Substitutions in a minibinder against the sulfurtransferase TusA

The target was the sulfurtransferase TusA from Pseudovibrio.

Target sequence: MEDTNILDLRGLNCPLPVMKTRKHLKRMAKGEQLVVKATDPMSAIDIPHMCQQDGHVLIENKMVGDVRQFKIEC

Starting minibinder sequence: SLRAEIRRQLAITFNQSVALYRRLSRVDRRKKAAGGRKKARLKREIPRIENQIFALINIYAALDDTLDAMN

Structure prediction before any mutation:
């Protein structure tokens, strides 16, 4: 339960969330899942676009309070 | 050195992307506050800025990959 791939990018601004997420996904094996937490409003645009461009599956995209949380399957 | 030059290009590309994200945020706020022809013009500007951002993100990734390959 504690070994979930979690990338906490809260407080980081453009373009860091999408760049760090993309780089982290490159190191992951196909089928592995990553949870990304972000607070920059532009993450709602660029992270889904990166998933589509790079061929990752965006499983979840939701607001938890003022934090946007993504679940991405590599 | 070539590595130092690539690192300089990475920094330039990163800073260009930061500036574009700041511009995107500013244009979006102005669009929400605007009406009529001004709003229509700002709406057309947003996708142009988004296209520039992703072009820079892709350039940054290519430079970063090049630097990694030299190690």
């Amino acid at each position: 339960m504690e070994d979930t791939n979690i990338l906490d990018l809260r407080g980081l601004n453009c373009p860091l969330p999408v760049m760090k997420t993309r780089k982290h996904l490159k190191r992951m094996a196909k089928g592995e899942q990553l949870v990304v937490k972000a607070t920059d409003p532009m993450s709602a645009i660029d992270i889904p676009h990166m998933c589509q461009q790079d061929g990752h599956v965006l499983i979840e995209n939701k607001m938890v309070g003022d934090v946007r949380q993504f679940k991405i399957e590599c | 050195s070539l590595r130092a030059e690539i690192r300089r290009q990475l920094a330039i590309t990163f800073n260009q992307s930061v500036a574009l994200y700041r511009r995107l945020s500013r244009v979006d706020r102005r669009k929400k506050a605007a009406g009529g022809r001004k709003k229509a013009r700002l709406k057309r500007e947003i996708p142009r800025i988004e296209n520039q951002i992703f072009a820079l993100i892709n350039i940054y990734a290519a430079l970063d990959d090049t630097l990694d390959a030299m190690n």

All structures and outcomes here were computed, so they are plausible predictions that no measurement has checked.

The first design made the substitution Y60F in the starting sequence, which served as the initial working design. Y60, on the binder's second helix, rested against target M19. Think of Y60F as a large predicted downgrade to binding. The binder could no longer be placed on the target with confidence. Phenylalanine lacks only the hydroxyl of tyrosine, so that group may have mattered, although the M19 contact did not explain why.

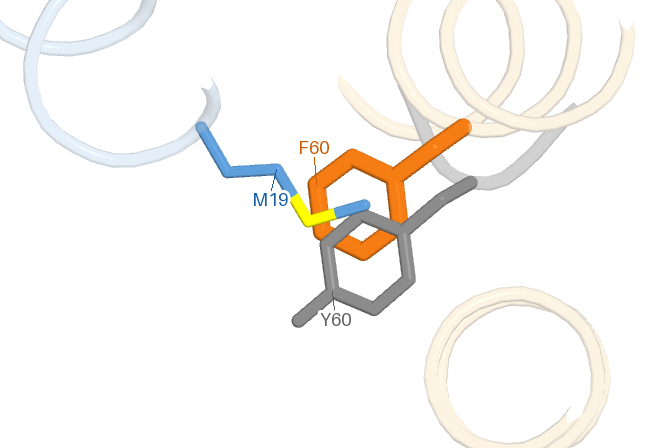
Y60F beside target M19, with the old side chain in gray, the new one in orange and the target in blue. Each close-up shows one of several predicted models, with close polar atoms joined by dashes; the text follows the consensus of the predictions, so the two can differ.

Y21I replaced a tyrosine on the binder's first helix that touched target C14, P15, M42 and D46 and hydrogen-bonded to D46. Predicted binding under Y21I was impaired. Isoleucine reached only C14, and the binder shifted: its L24 left target M42, while its I53, F54 and I57 met target M42, I45 and V18, respectively. A short aliphatic side chain probably could not stand in for a ring that spanned several residues and ended in a hydrogen bond.

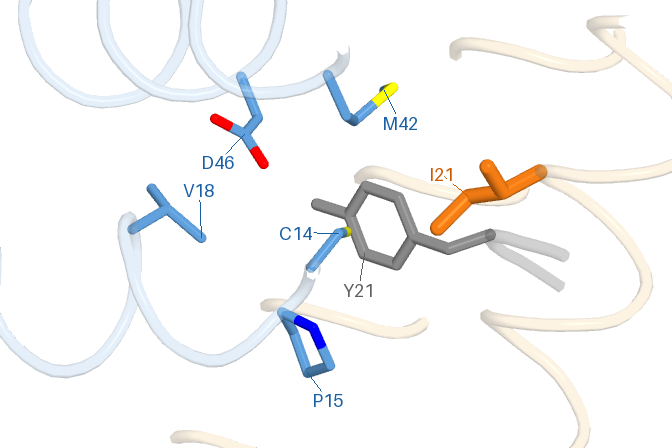
Y21I with target C14, P15, V18, M42 and D46.

One helical turn along, L24A trimmed a binder leucine that lay against target M42. With this substitution, the binder was expected to bind less strongly. Alanine found no lasting partner, and the binder shifted, gaining the same second-helix contacts as under Y21I. Binder Y21 also lost target P15 and D46, hydrogen bond included. The leucine's nonpolar bulk may therefore have helped hold the tyrosine in place.

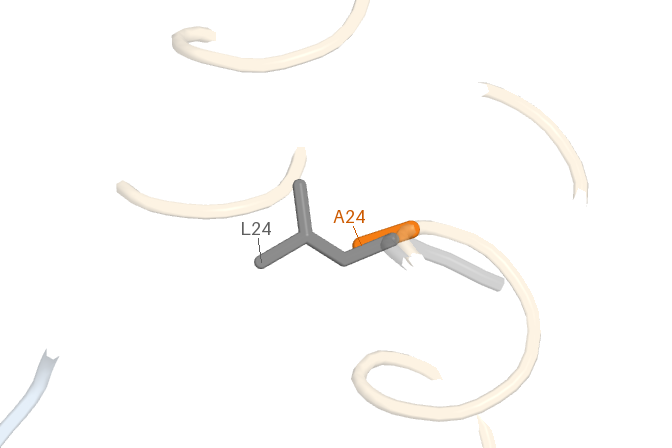
L24A, with the old binder laid onto the new pose and no target residue near enough to draw.

D65R reversed a charge near the end of the second helix, where binder D65 formed a salt bridge with target K26. Grafting D65R onto the working design greatly loosened its modelled grip. No reliable bound arrangement emerged. A likely cause was repulsion between the new arginine and the target's positive cluster of R22, K23 and K26.

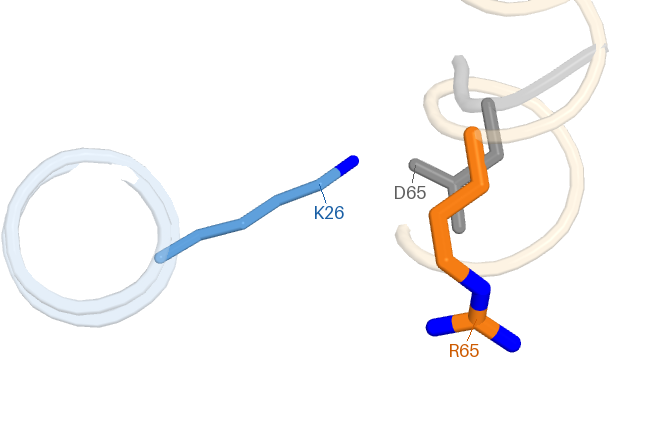
D65R with target K26.

Y21K returned to the binder tyrosine that covered target C14, P15, M42 and D46. All told, the Y21K variant was predicted to bind more weakly. Lysine formed a salt bridge with target D40 but kept none of the tyrosine's contacts, and the binder shifted much as it had with isoleucine. One new charge pair apparently did not repay the loss of the ring's packing and the hydrogen bond to D46.

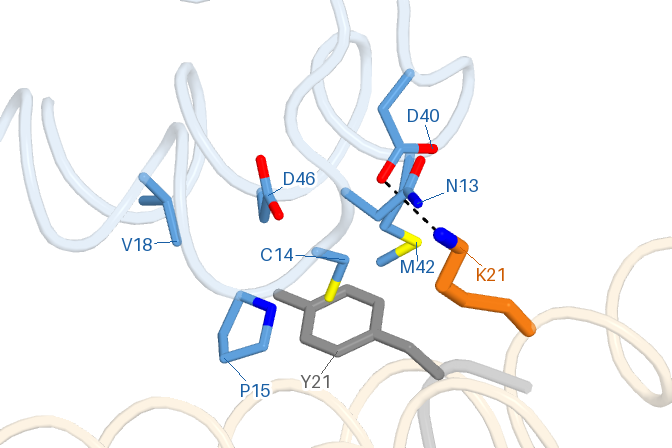
Y21K with target N13, C14, P15, V18, D40, M42 and D46.

A61D changed a second-helix alanine that only grazed target R22. Relative to the working design, still the starting sequence, A61D made the predicted interaction stronger, and it was carried forward. The aspartate formed a salt bridge with R22. It probably helped by placing a negative charge beside a positive stretch of the target that alanine could do little to engage.

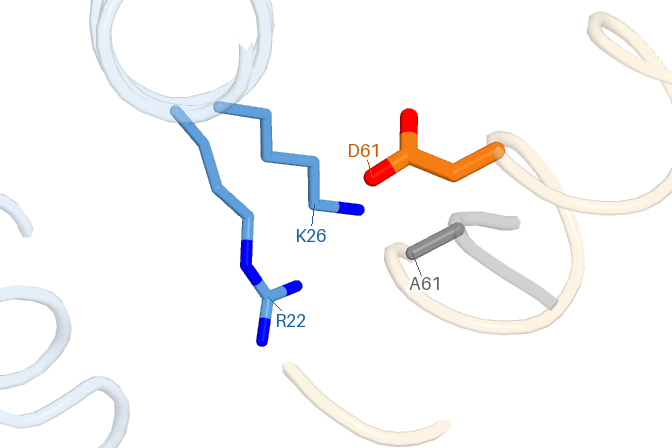
A61D with target R22 and K26.

N58Y altered a nearby binder asparagine that hydrogen-bonded to target R22. Think of N58Y as a downgrade to computed binding, so the asparagine stayed. Tyrosine lay against R22 and hydrogen-bonded to target D54 instead. The design thus traded one polar contact for another, and the contacts alone did not show why that was unfavorable here.

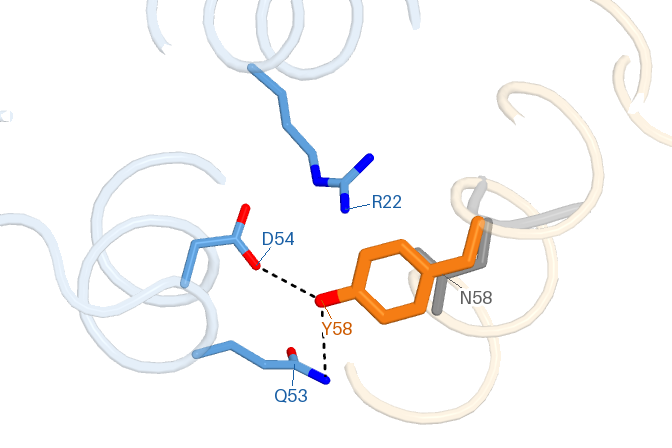
N58Y with target R22, Q53 and D54.

On the first helix, S17I replaced a serine that made only glancing contact with target P15. Modelled binding under S17I was improved, and the substitution joined A61D in the working design. Isoleucine settled against P15, whose nonpolar ring plausibly suited it better than a small polar side chain. Elsewhere, binder D65 gained a salt bridge with target K23, binder L24 and E50 left target I45, and binder F54 left target D46, so the effect may not have been purely local.

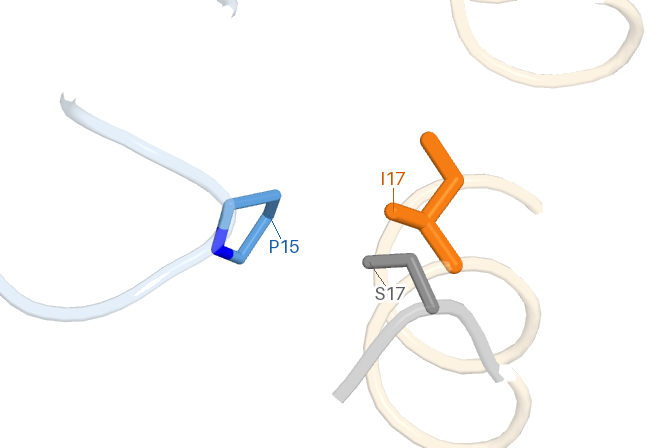
S17I with target P15.

E50D shortened a second-helix glutamate that leaned on target H49. Edited this way, the binder was expected to bind far less strongly. Aspartate still touched H49 and even added a hydrogen bond to it, so the contacts offered no clear explanation. Possibly the shorter side chain presented less nonpolar surface and held its charge awkwardly near target D46. An added hydrogen bond was no guarantee of a better design.

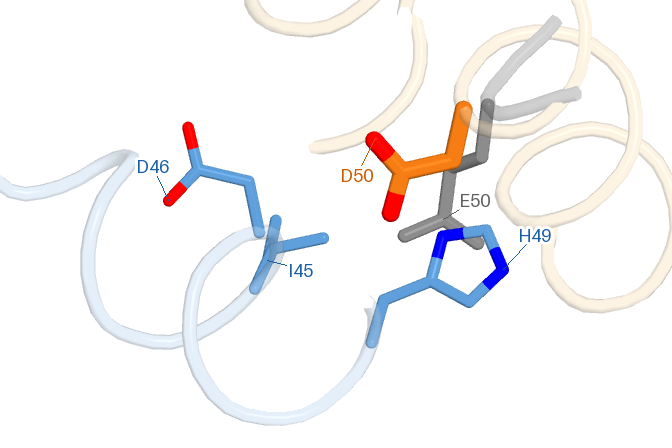
E50D with target I45, D46 and H49.

F54V replaced a second-helix phenylalanine that nestled among target V18, R22, H49, M50 and Q53. Putting F54V into the working design sharply loosened its predicted hold. The complex became too uncertain for new contacts to be assigned. The ring had bridged two helical stretches of the target, and valine was probably too small to fill that space.

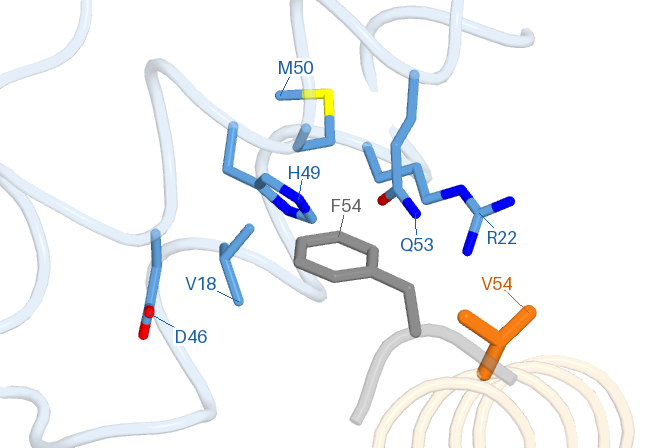
F54V with target V18, R22, D46, H49, M50 and Q53.

V18W enlarged the binder's own V18, a first-helix residue that sat against target P15. Overall, the V18W variant was computed to bind much more weakly. Tryptophan kept P15 and also reached target C14, so lost contact was not the cause. Its bulky double ring may have fitted poorly where the helix approached this target loop.

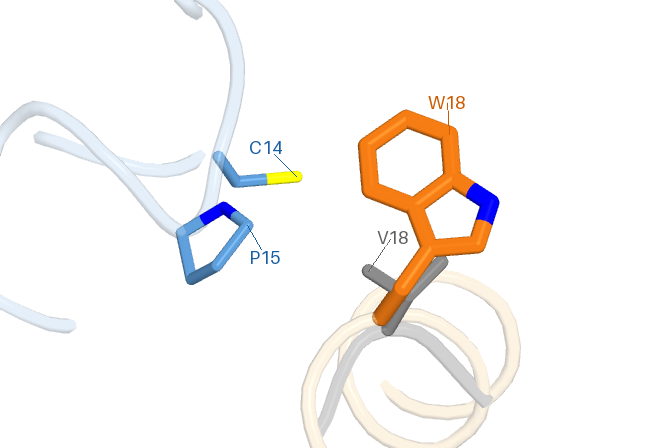
Binder V18W with target C14 and P15.

V18F put a smaller aromatic residue in place of the same binder valine next to target P15. Compared with the working design, V18F made the predicted interaction weaker, and valine was retained. Phenylalanine lost P15 and merely brushed target C14. Together, the two designs suggested that this position suited a compact side chain better than an aromatic one.

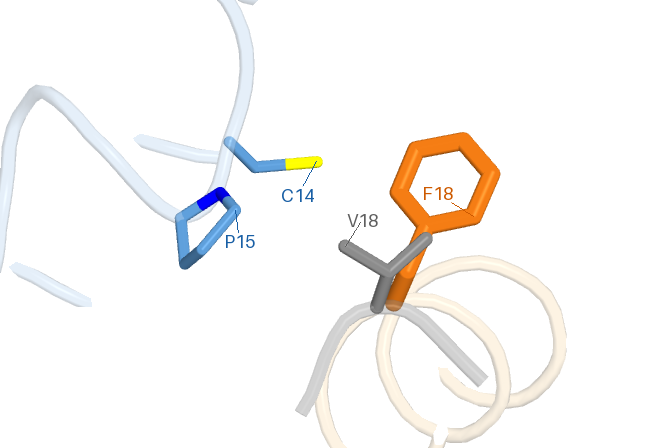
Binder V18F with target C14 and P15.

E50L removed the charge at the binder glutamate that rested on target H49. Think of E50L as a large upgrade to predicted binding. It entered the working design alongside S17I+A61D. Leucine fitted against target I45, D46 and H49, and binder D61 gained a salt bridge with target K23. A nonpolar side chain probably covered this patch better while removing an acid from beside D46, a reading that also fitted the aspartate result.

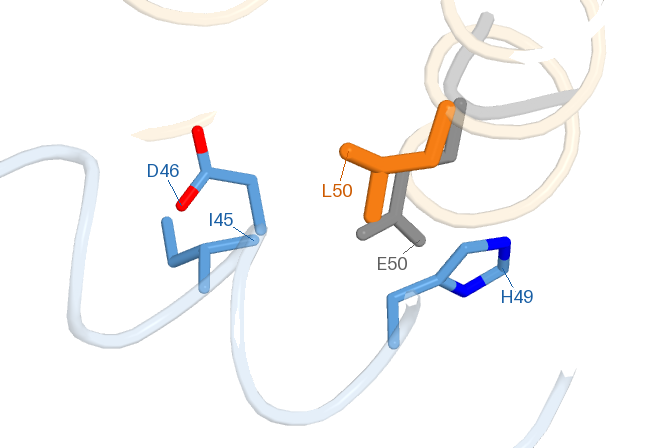
E50L with target I45, D46 and H49.

N58Y was then made in this updated working design, where binder N58 still hydrogen-bonded to target R22. Predicted binding under N58Y was roughly preserved, and the substitution was not kept. Tyrosine again lay on R22 and hydrogen-bonded to target D54. Binder D61 gained a salt bridge with R22, while binder F54 lost target R22 and Q53. These changes may have offset one another. The same substitution had been harmful earlier, so its effect seemed to depend on the surrounding sequence.

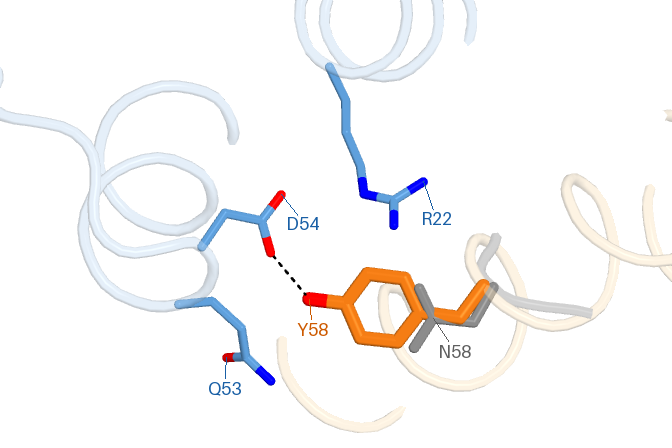
N58Y shown with target R22, Q53 and D54.

I57K placed a charge at a second-helix isoleucine that pressed against target M19. With I57K, the binder was predicted to bind much less strongly. Lysine lost M19 and only skimmed target V18 and R22. Binder F54 lost target V18 and M50, and binder D61 switched from target K23 to R22, while binder F14 and V18 picked up target M19 and P15, respectively. A positive charge probably suited neither the nonpolar surface nor the neighboring arginine.

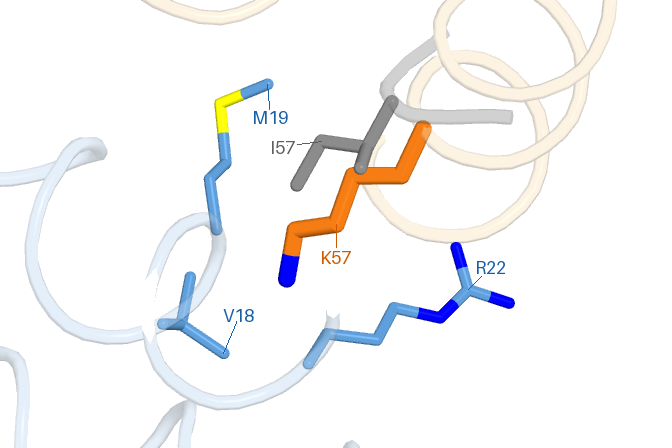
I57K with target V18, M19 and R22.

D64S removed a second-helix aspartate that formed a salt bridge with target K23. Grafting D64S onto the working design left its modelled grip essentially unchanged, and the aspartate stayed. Serine scarcely reached K23, and binder S25 gained contact with target M42. Binder D61 and D65 also paired with K23, which may have made this particular bridge dispensable.

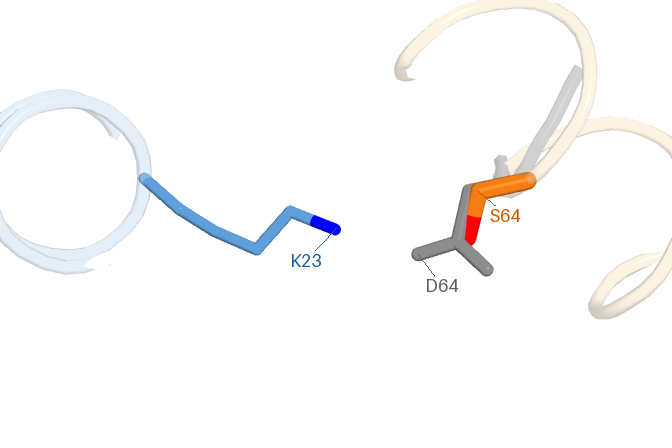
D64S with target K23.

The best design overall was S17I+E50L+A61D. It was predicted to bind far better than the starting sequence, with a confidently modelled interface.

Final sequence: SLRAEIRRQLAITFNQIVALYRRLSRVDRRKKAAGGRKKARLKREIPRILNQIFALINIYDALDDTLDAMN

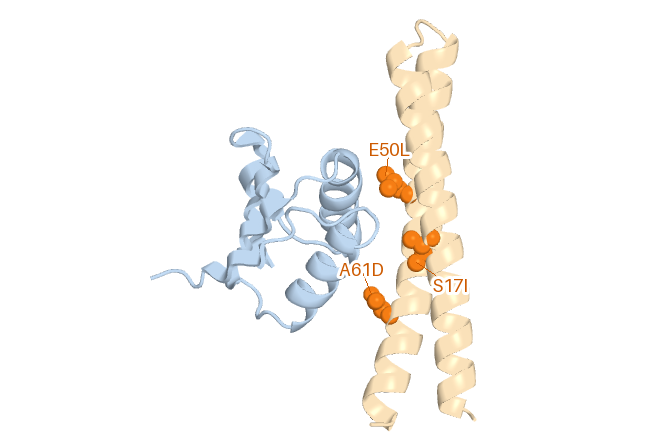
The whole final complex, with the target in pale blue, the binder in pale orange and the side chains of S17I+E50L+A61D as orange spheres.

Against this target, the predictions favored broad nonpolar packing flanked by acidic residues. On the binder's first helix, that meant tyrosine at 21 to cover target C14, P15 and M42 and hydrogen-bond to D46, leucine at 24 against target M42, isoleucine at 17 against target P15, and a compact valine at 18. Binder F14 touched target P15 and L16 but was never varied. On the second helix, they favored leucine at 50 against target I45, D46 and H49, phenylalanine at 54 between the target helices, and isoleucine at 57 and tyrosine at 60 on target M19. Aspartates at binder 61 and 65 suited the positive stretch of target R22, K23 and K26, whereas position 64 tolerated serine and position 58 gained nothing from tyrosine.

The predictions disfavored shrinking binder residues 24 or 54, replacing either interface tyrosine with the alternatives tried, placing aromatic rings at 18, leaving an acid at 50, and introducing positive charge at 57 or 65.